The target is a ribbon-helix-helix domain-containing protein from Alphaproteobacteria: MNFRRDHLLCKNVTINGHRTSLRLEQTFWDAFNEICQREELTVHQLFALIENHRQGSSRTSAVRTFIVNYLRAQVSKNNLHRKGNLSLILSEKFSGAGRDGVRDAEG

The starting binder is a nanobody (VHH): QVQLQESGGGLVQPGGSLRLSCAASGTSGRIRVMGWYRQAPGKERELVASITGYEFALYAESVEGRFTISRDNVKNTLYLQMNSLKPEDTAMYYCRDFRTDSWGQGTQVTVSS

Predicted structure:
């Protein structure tokens, strides 16, 4: 099952002092922000963590890979918690139902 | 603020093991995303392993399968179990709290015969 590209949102971000832009589907932005909330990190701090583990992949690929692996780890260990919010996000995205893009240009 | 103190470094032979500890204080006893970094002489500091507050662990390829990061939330302590040590693991090891961007003073690990 493939994700549709028509929900891609491009956001300007700062990663370790470098301004760049990332294009991710709305569901990935939602998951990224939820991870920030759960881990009590700012957006910049989570990007820095991901960048510090990035090796040869693009930044977009590194972000998506991190999100998927984070969720897989939670699903594998936390199946007892069926309401693991990250699992619900994956199920929603597989159905092809995306949120409308929320313009989030303001901080 | 959080204060971090590493311990457990030392001199070991190749193939040996060490366990590093990083005690956190100065918060309400809570650590979240934490990591171990290392810096060899003349090299940039590099991330070795990180662990989230929900125990999702990530490793640099150079240490995967040999190092294990873990945490004890009761003691508010971060650990790095280092097995099958190699000379290239020789470095100063630092613990970092990502939320506060705090660093410890470092503990030296030297792997040599």
């Amino acid at each position: 099952m493939n994700f549709r590209r028509d929900h891609l949102l491009c956001k300007n971000v700062t990663i370790n002092g470098h301004r760049t832009s990332l294009r991710l589907e709305q569901t990935f932005w939602d998951a990224f922000n939820e991870i920030c909330q759960r881990e009590e990190l700012t957006v910049h701090q989570l990007f820095a963590l991901i960048e510090n583990h990035r090796q040869g992949s693009s930044r977009t690929s590194a972000v998506r890979t991190f999100i998927v692996n984070y969720l897989r780890a939670q699903v594998s260990k936390n199946n007892l918690h069926r309401k693991g919010n990250l699992s619900l996000i994956l199920s929603e995205k597989f159905s092809g139902a995306g949120r409308d893009g929320v313009r989030d240009a303001e901080g | 603020q959080v204060q971090l103190q590493e311990s457990g470094g030392g001199l070991v032979q190749p193939g040996g093991s060490l366990r590093l500890s990083c005690a956190a204080s100065g918060t309400s006893g809570r650590i979240r995303v934490m990591g171990w970094y290392r810096q060899a002489p003349g090299k940039e500091r590099e991330l070795v392993a990180s662990i989230t507050g929900y125990e999702f662990a990530l490793y640099a390829e150079s240490v995967e399968g040999r190092f294990t990061i873990s945490r004890d939330n009761v003691k508010n302590t971060l650990y790095l179990q280092m097995n099958s040590l190699k000379p290239e693991d020789t470095a100063m090891y630092y613990c970092r709290d990502f939320r506060t961007d705090s660093w410890g003073q470092g503990t030296q690990v030297t792997v040599s015969s």

The site is largely helical. It includes a charged stretch at target Arg38, Glu39 and Glu40, hydrophobic surface from Leu41, Leu49, Phe66 and Tyr70, and polar groups from Gln45, Asn52, His53, Gln74 and Lys77. The nanobody meets it with all three complementarity-determining regions (CDRs) and part of its framework. Numbering runs sequentially along each chain, not by an antibody scheme.

All structures and effects on binding described here are computed, not measured. Each trial alters the best design so far, the incumbent, and is compared with it.

Trial 1 makes G53A+Y54E in CDR2. Binder Gly53 has a backbone hydrogen bond to target Glu39, while binder Tyr54 lies against target Arg38, Glu39 and Gln74. The pair ranks better and becomes the incumbent. Ala53 keeps the backbone bond and adds one to target Lys77. Glu54 rests on target Tyr70 and Gln74 and forms a salt bridge with Lys77. Engaging this lysine plausibly helps, although neither substitution can be credited alone.

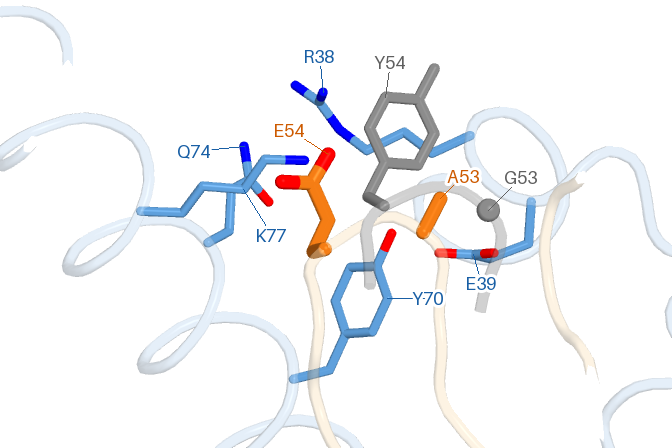
G53A+Y54E, with old side chains in gray, new ones in orange, and target Arg38, Glu39, Tyr70, Gln74 and Lys77 in blue. Here and below, any dashes link polar atoms that lie close in one sampled model; the text follows the consensus of the predictions, so the two can differ.

Trial 2 combines A53I+L58R+R99K. Binder Ala53 bonds to target Glu39 and Lys77, Leu58 covers target His53 and Phe66, and Arg99 in CDR3 pairs with target Glu40. The variant ranks far worse and is discarded. It cannot be placed reliably on the target, so its contacts are unknown. One possible cause is the cost of putting a charge where leucine meets aromatic rings.

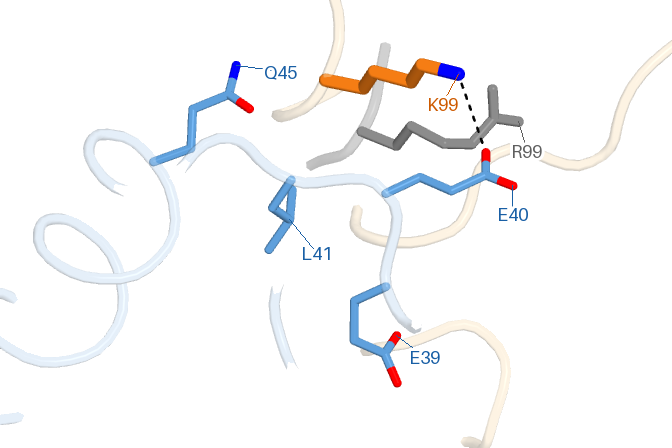
R99K, with target Glu39, Glu40, Leu41 and Gln45.

Trial 3 tests S50I+A53Y+F98L. Binder Ser50 hydrogen-bonds to target His53, Ala53 makes its backbone bonds, and Phe98 sits on target Leu49 with a backbone bond to Gln45. This combination is expected to hurt and is dropped. Ile50 reaches target Leu49 but has no hydroxyl for the histidine, Tyr53 keeps only the bond to target Glu39, and Leu98 merely grazes the surface. Any of these losses could contribute.

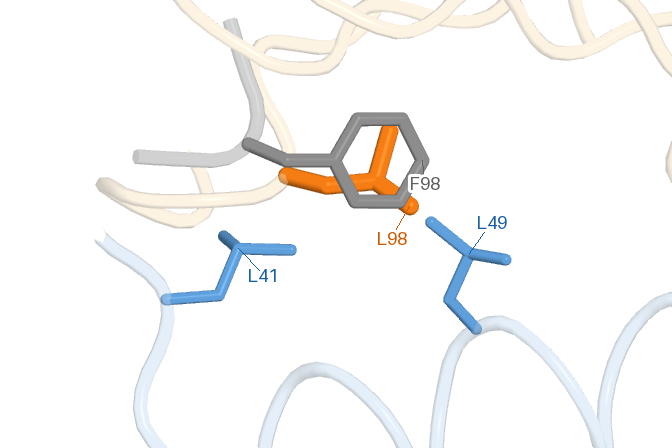
F98L beside target Leu41 and Leu49.

Trial 4 introduces E55D at a CDR2 residue that only brushes target Ala73 and Lys77. The ranking is essentially unchanged, and the incumbent stays. The shorter Asp55 has no persistent contact, and small gains and losses elsewhere may offset one another.

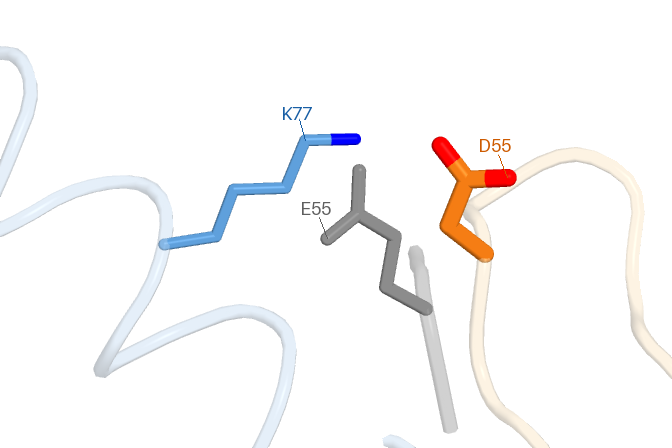
E55D, shown with target Lys77.

In trial 5, the substitutions are R32Y+T52N+L58P. Binder Arg32, in CDR1, bonds to the backbone of target Arg38 and lies along Glu39 and Glu40. Thr52 touches target Glu39 and Tyr70, and Leu58 touches target His53 and Phe66. The result ranks far worse and is set aside, with no dependable model of the complex. Proline may distort the CDR2 strand, since it restricts the backbone and lacks an amide hydrogen, but the other changes could also be responsible.

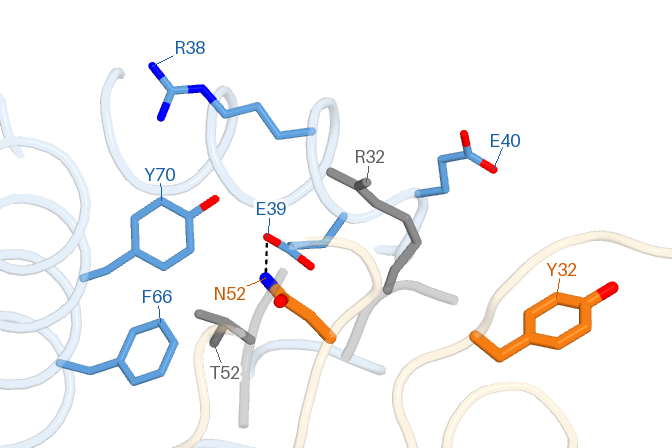
R32Y+T52N, with target Arg38, Glu39, Glu40, Phe66 and Tyr70.

Trial 6 enlarges two side chains through V33L+T52I. Binder Val33 contacts target Leu41 and has a backbone bond to Glu39, while Thr52 rests against target Glu39 and Tyr70. Together they are expected to hurt greatly, and neither is kept. Leu33 still meets target Leu41 but loses the backbone bond, and Ile52 contacts target Leu49 in place of its former partners. Binder Arg32 also lets go of target Arg38 and Glu39, suggesting that the added bulk disturbs the fit around the charged stretch.

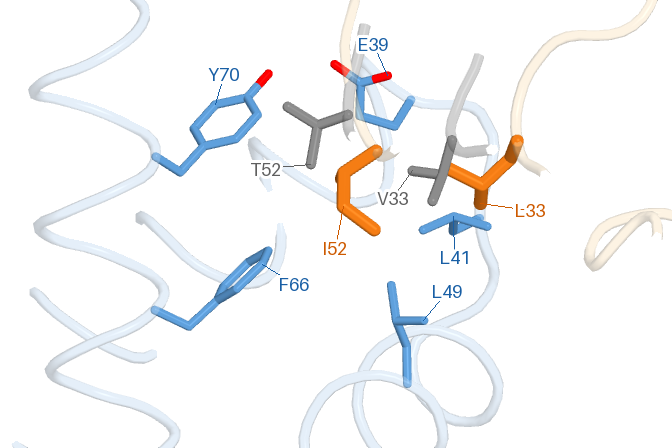
V33L+T52I among target Glu39, Leu41, Leu49, Phe66 and Tyr70.

Trial 7 makes the single substitution A53K, where alanine offers backbone bonds to target Glu39 and Lys77. Lysine ranks better and is carried forward. It retains the bond to target Glu39, extends along Glu39 and Glu40, and hydrogen-bonds to the backbone of target Arg38 in place of binder Arg32. Binder Thr52 and Glu54 also gain bonds to target Glu39. A long, positive side chain probably suits this acidic patch better than a methyl group does.

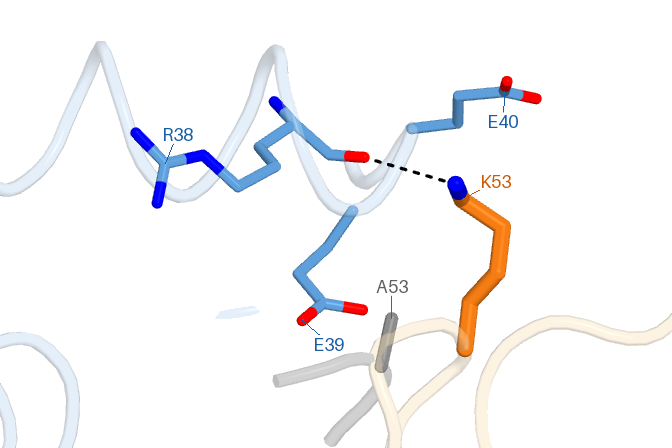
A53K alongside target Arg38, Glu39 and Glu40.

Trial 8 applies E55D to the new incumbent, in which Glu55 has no lasting contact with the target. This time the substitution ranks worse and is rejected. Asp55 makes no lasting contact either. Binder Arg32 loses its packing against target Glu40, but the contacts offer no clear explanation.

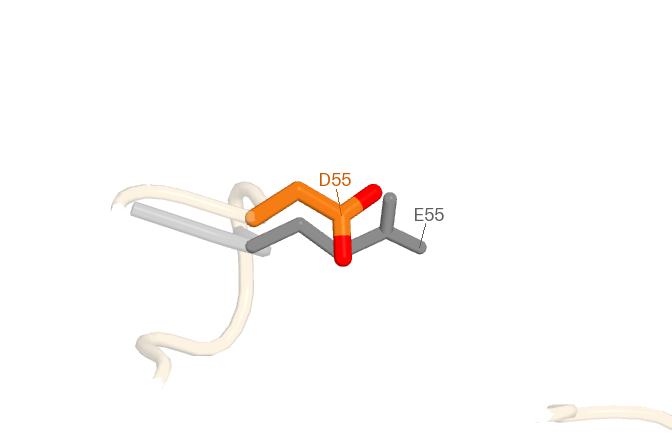
E55D, with no target residue near enough to draw.

Trial 9 brings together R32I+Y59F+R99F. Binder Arg32 now has a salt bridge and a hydrogen bond to target Glu40 and touches Leu41. Tyr59 only skims target His53, as Arg99 does target Gln45. The variant ranks about level, leaving the incumbent in place. Ile32 contacts target Leu41, Phe99 contacts target Leu41 and Gln45, and Phe59 remains marginal. New hydrophobic packing may compensate for the lost polar interactions.

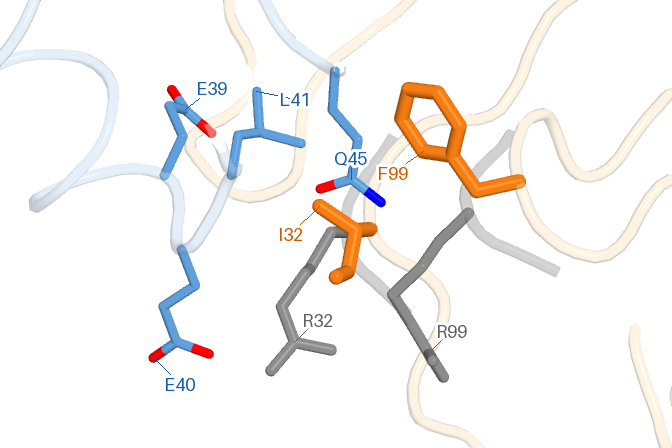
R32I+R99F, with target Glu39, Glu40, Leu41 and Gln45.

Trial 10 tests V33F, replacing a valine that sits against target Leu41 and Leu49. No appreciable effect is predicted, so valine stays. Phenylalanine meets the same leucines, which suggests that this hydrophobic surface has room for a ring but offers it no new partner.

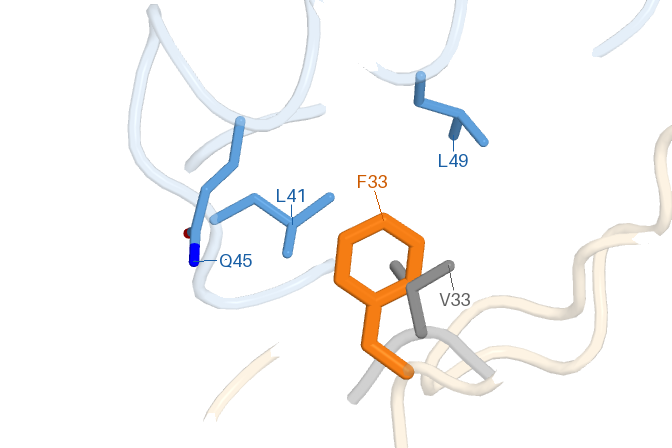
V33F near target Leu41, Gln45 and Leu49.

Trial 11 exchanges one positive residue for another with R32K. The arginine engages target Glu40 and Leu41. The two designs rank about equally, and arginine is retained. Lys32 preserves the salt bridge and packing with target Glu40, so the other contacts of the arginine appear dispensable.

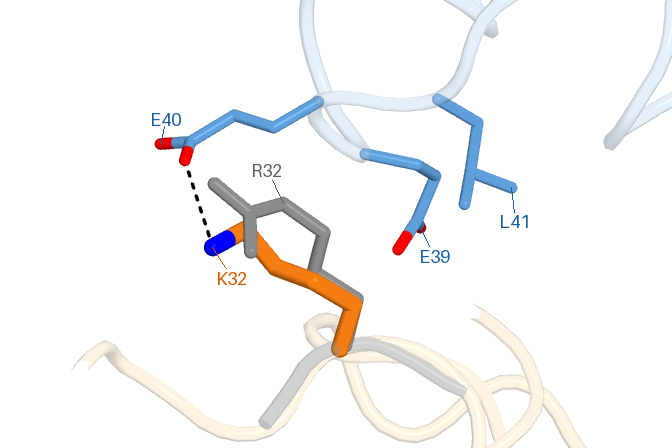
R32K beside target Glu39, Glu40 and Leu41.

Trial 12 shortens neighboring side chains with K53G+E54S. Binder Lys53 spans target Arg38 to Glu40, while Glu54 leans on target Glu39 and pairs with Lys77. The change is expected to hurt and is not adopted. Gly53 keeps only its backbone bond to target Glu39. Ser54 hydrogen-bonds to target Glu39, Tyr70 and Gln74 and keeps a backbone bond to Lys77, but cannot form the salt bridge. The new hydrogen bonds apparently do not repay the combined loss of packing and charge pairing.

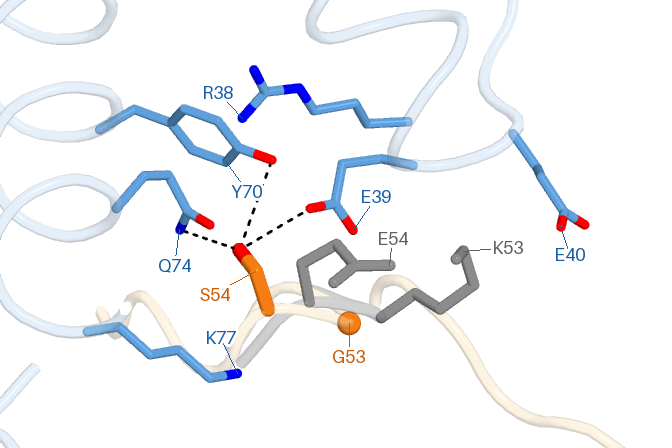
K53G+E54S, with target Arg38, Glu39, Glu40, Tyr70, Gln74 and Lys77.

Trial 13 makes E55D+A57I+L58M. Of these binder positions, only Leu58 steadily touches the target, at Leu49, His53 and Phe66. The variant ranks better, and all three substitutions enter the incumbent. Met58 lies against target His53 and Phe66, while Asp55 and Ile57 have no stable partners there. Elsewhere, binder Tyr37 gains a hydrogen bond to target Asn52, and Phe98 gains a backbone bond to target Gln45. Flexible methionine may let the nanobody settle differently, though its share is not isolated. Because E55D alone ranks worse in the same background, it may simply be a passenger.

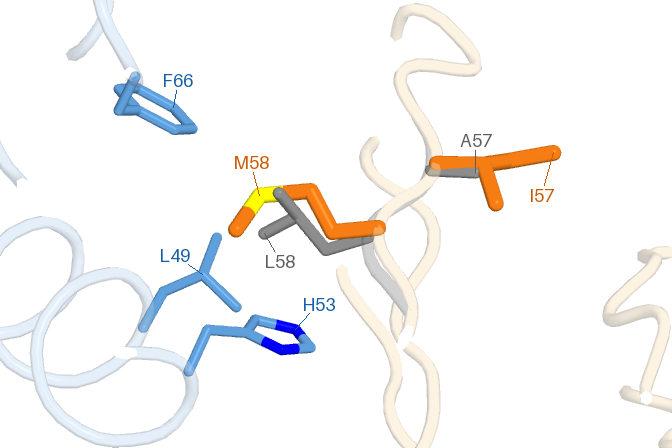
A57I+L58M, with target Leu49, His53 and Phe66.

Trial 14 introduces Y59T, where the tyrosine makes only glancing contact with target His53. The ranking hardly moves, and Tyr59 remains. Threonine is just as peripheral, consistent with a position that contributes little to the interface.

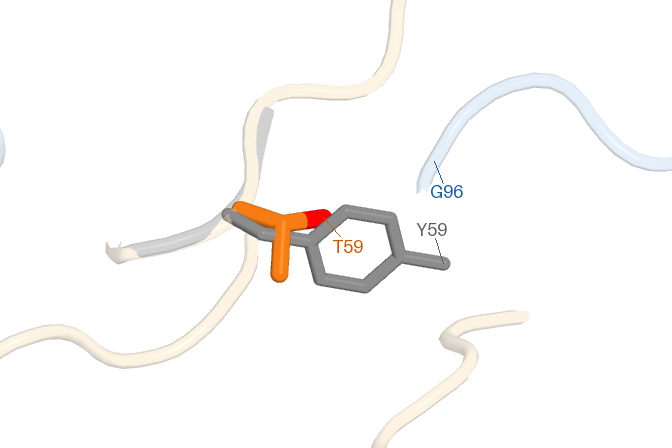
Y59T and target Gly96, with the old binder superimposed on the new pose.

Trial 15 tests K53G alone, removing the side chain that runs along target Arg38, Glu39 and Glu40. It is expected neither to help nor to hurt, so lysine stays. Gly53 maintains the backbone bond to target Glu39, and binder Arg32 takes over the bond to target Arg38. This handover may explain the tolerance. Lysine's advantage over alanine in an earlier background does not make it essential here.

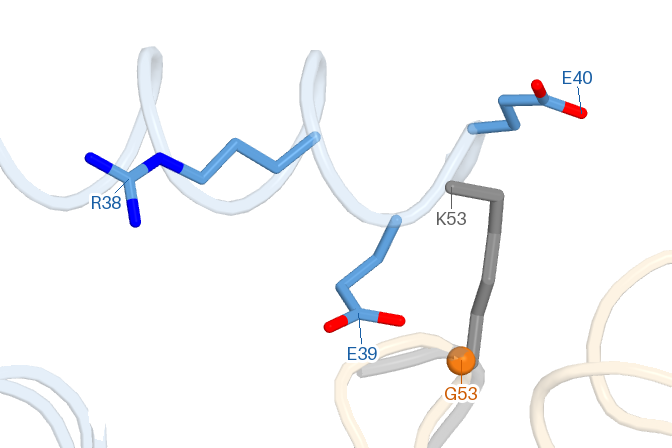
K53G next to target Arg38, Glu39 and Glu40.

Trial 16 makes K53G+E54F, replacing both that lysine and the glutamate paired with target Lys77. The design ranks about the same as the incumbent, which is kept. Gly53 still bonds to target Glu39, while Phe54 rests on target Arg38 and makes backbone bonds to Gln74 and Lys77. The salt bridge therefore seems replaceable. A ring may supply packing that serine cannot, although trial 12 uses a different background.

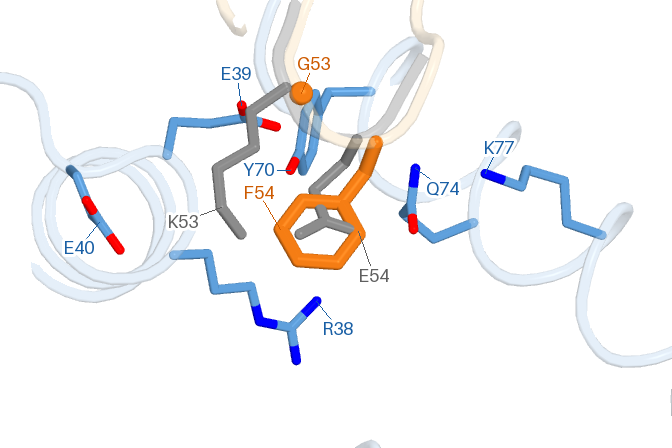
K53G+E54F, with target Arg38, Glu39, Glu40, Tyr70, Gln74 and Lys77.

Trial 17 combines S50D+T52E+F98N. Binder Ser50 hydrogen-bonds to target His53 and Thr52 to target Glu39, while Phe98 covers target Leu49 and has a backbone bond to Gln45. This variant ranks far worse and is discarded. No trustworthy pose emerges, so any explanation rests on chemistry. Glu52 would put a negative charge beside target Glu39, Asp50 could be costly to bury, and Asn98 would remove hydrophobic cover.

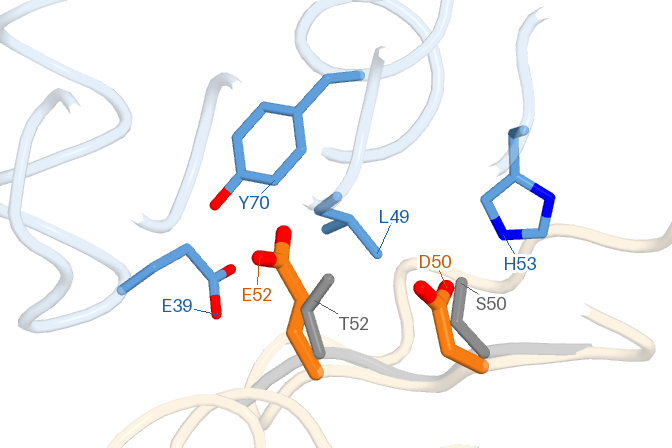
S50D+T52E, with the variant superimposed on the earlier design's pose, beside target Glu39, Leu49, His53 and Tyr70.

The best design overall comes from trial 13 and carries G53K+Y54E+E55D+A57I+L58M. It ranks far better than the start, and its interface is predicted with confidence: QVQLQESGGGLVQPGGSLRLSCAASGTSGRIRVMGWYRQAPGKERELVASITKEDFIMYAESVEGRFTISRDNVKNTLYLQMNSLKPEDTAMYYCRDFRTDSWGQGTQVTVSS

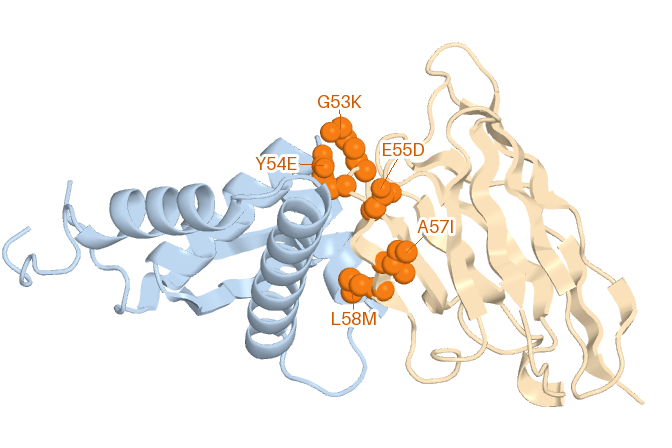
The final complex, with the target in pale blue, the binder in pale orange and side chains that differ from the start as orange spheres.

The predictions favor a binder whose CDR2 fits closely around target Glu39, using the hydroxyl of binder Thr52 and backbone bonds from positions 53 and 54. Lysine is preferred to alanine at 53, although glycine serves about as well in the final background. At 54, glutamate pairs with target Lys77, and phenylalanine is tolerated alongside Gly53. Either arginine or lysine at binder position 32 can pair with target Glu40, and isoleucine is accepted there together with Y59F+R99F.

On the rest of the site, the favored design supplies hydrophobic cover. Binder Val33, or phenylalanine in its place, meets target Leu41, Met58 meets target His53 and Phe66, and Phe98 meets target Leu49. The small, polar binder Ser50 bonds to target His53. Binder Phe56 lies against target Phe66, Asn69, Tyr70 and Ala73, and framework Tyr37 and Leu47 meet target Asn52, though no trial tests these three. Binder positions 55, 57 and 59 offer little direct contact.

The predictions disfavor combinations that replace binder Ser50, Thr52 or Phe98, put arginine or proline at 58, put isoleucine or tyrosine at 53, or shrink 53 and 54 together. These warnings all come from grouped substitutions, so individual blame is uncertain. The most consistent concerns Thr52, since every variant that replaces it ranks far worse.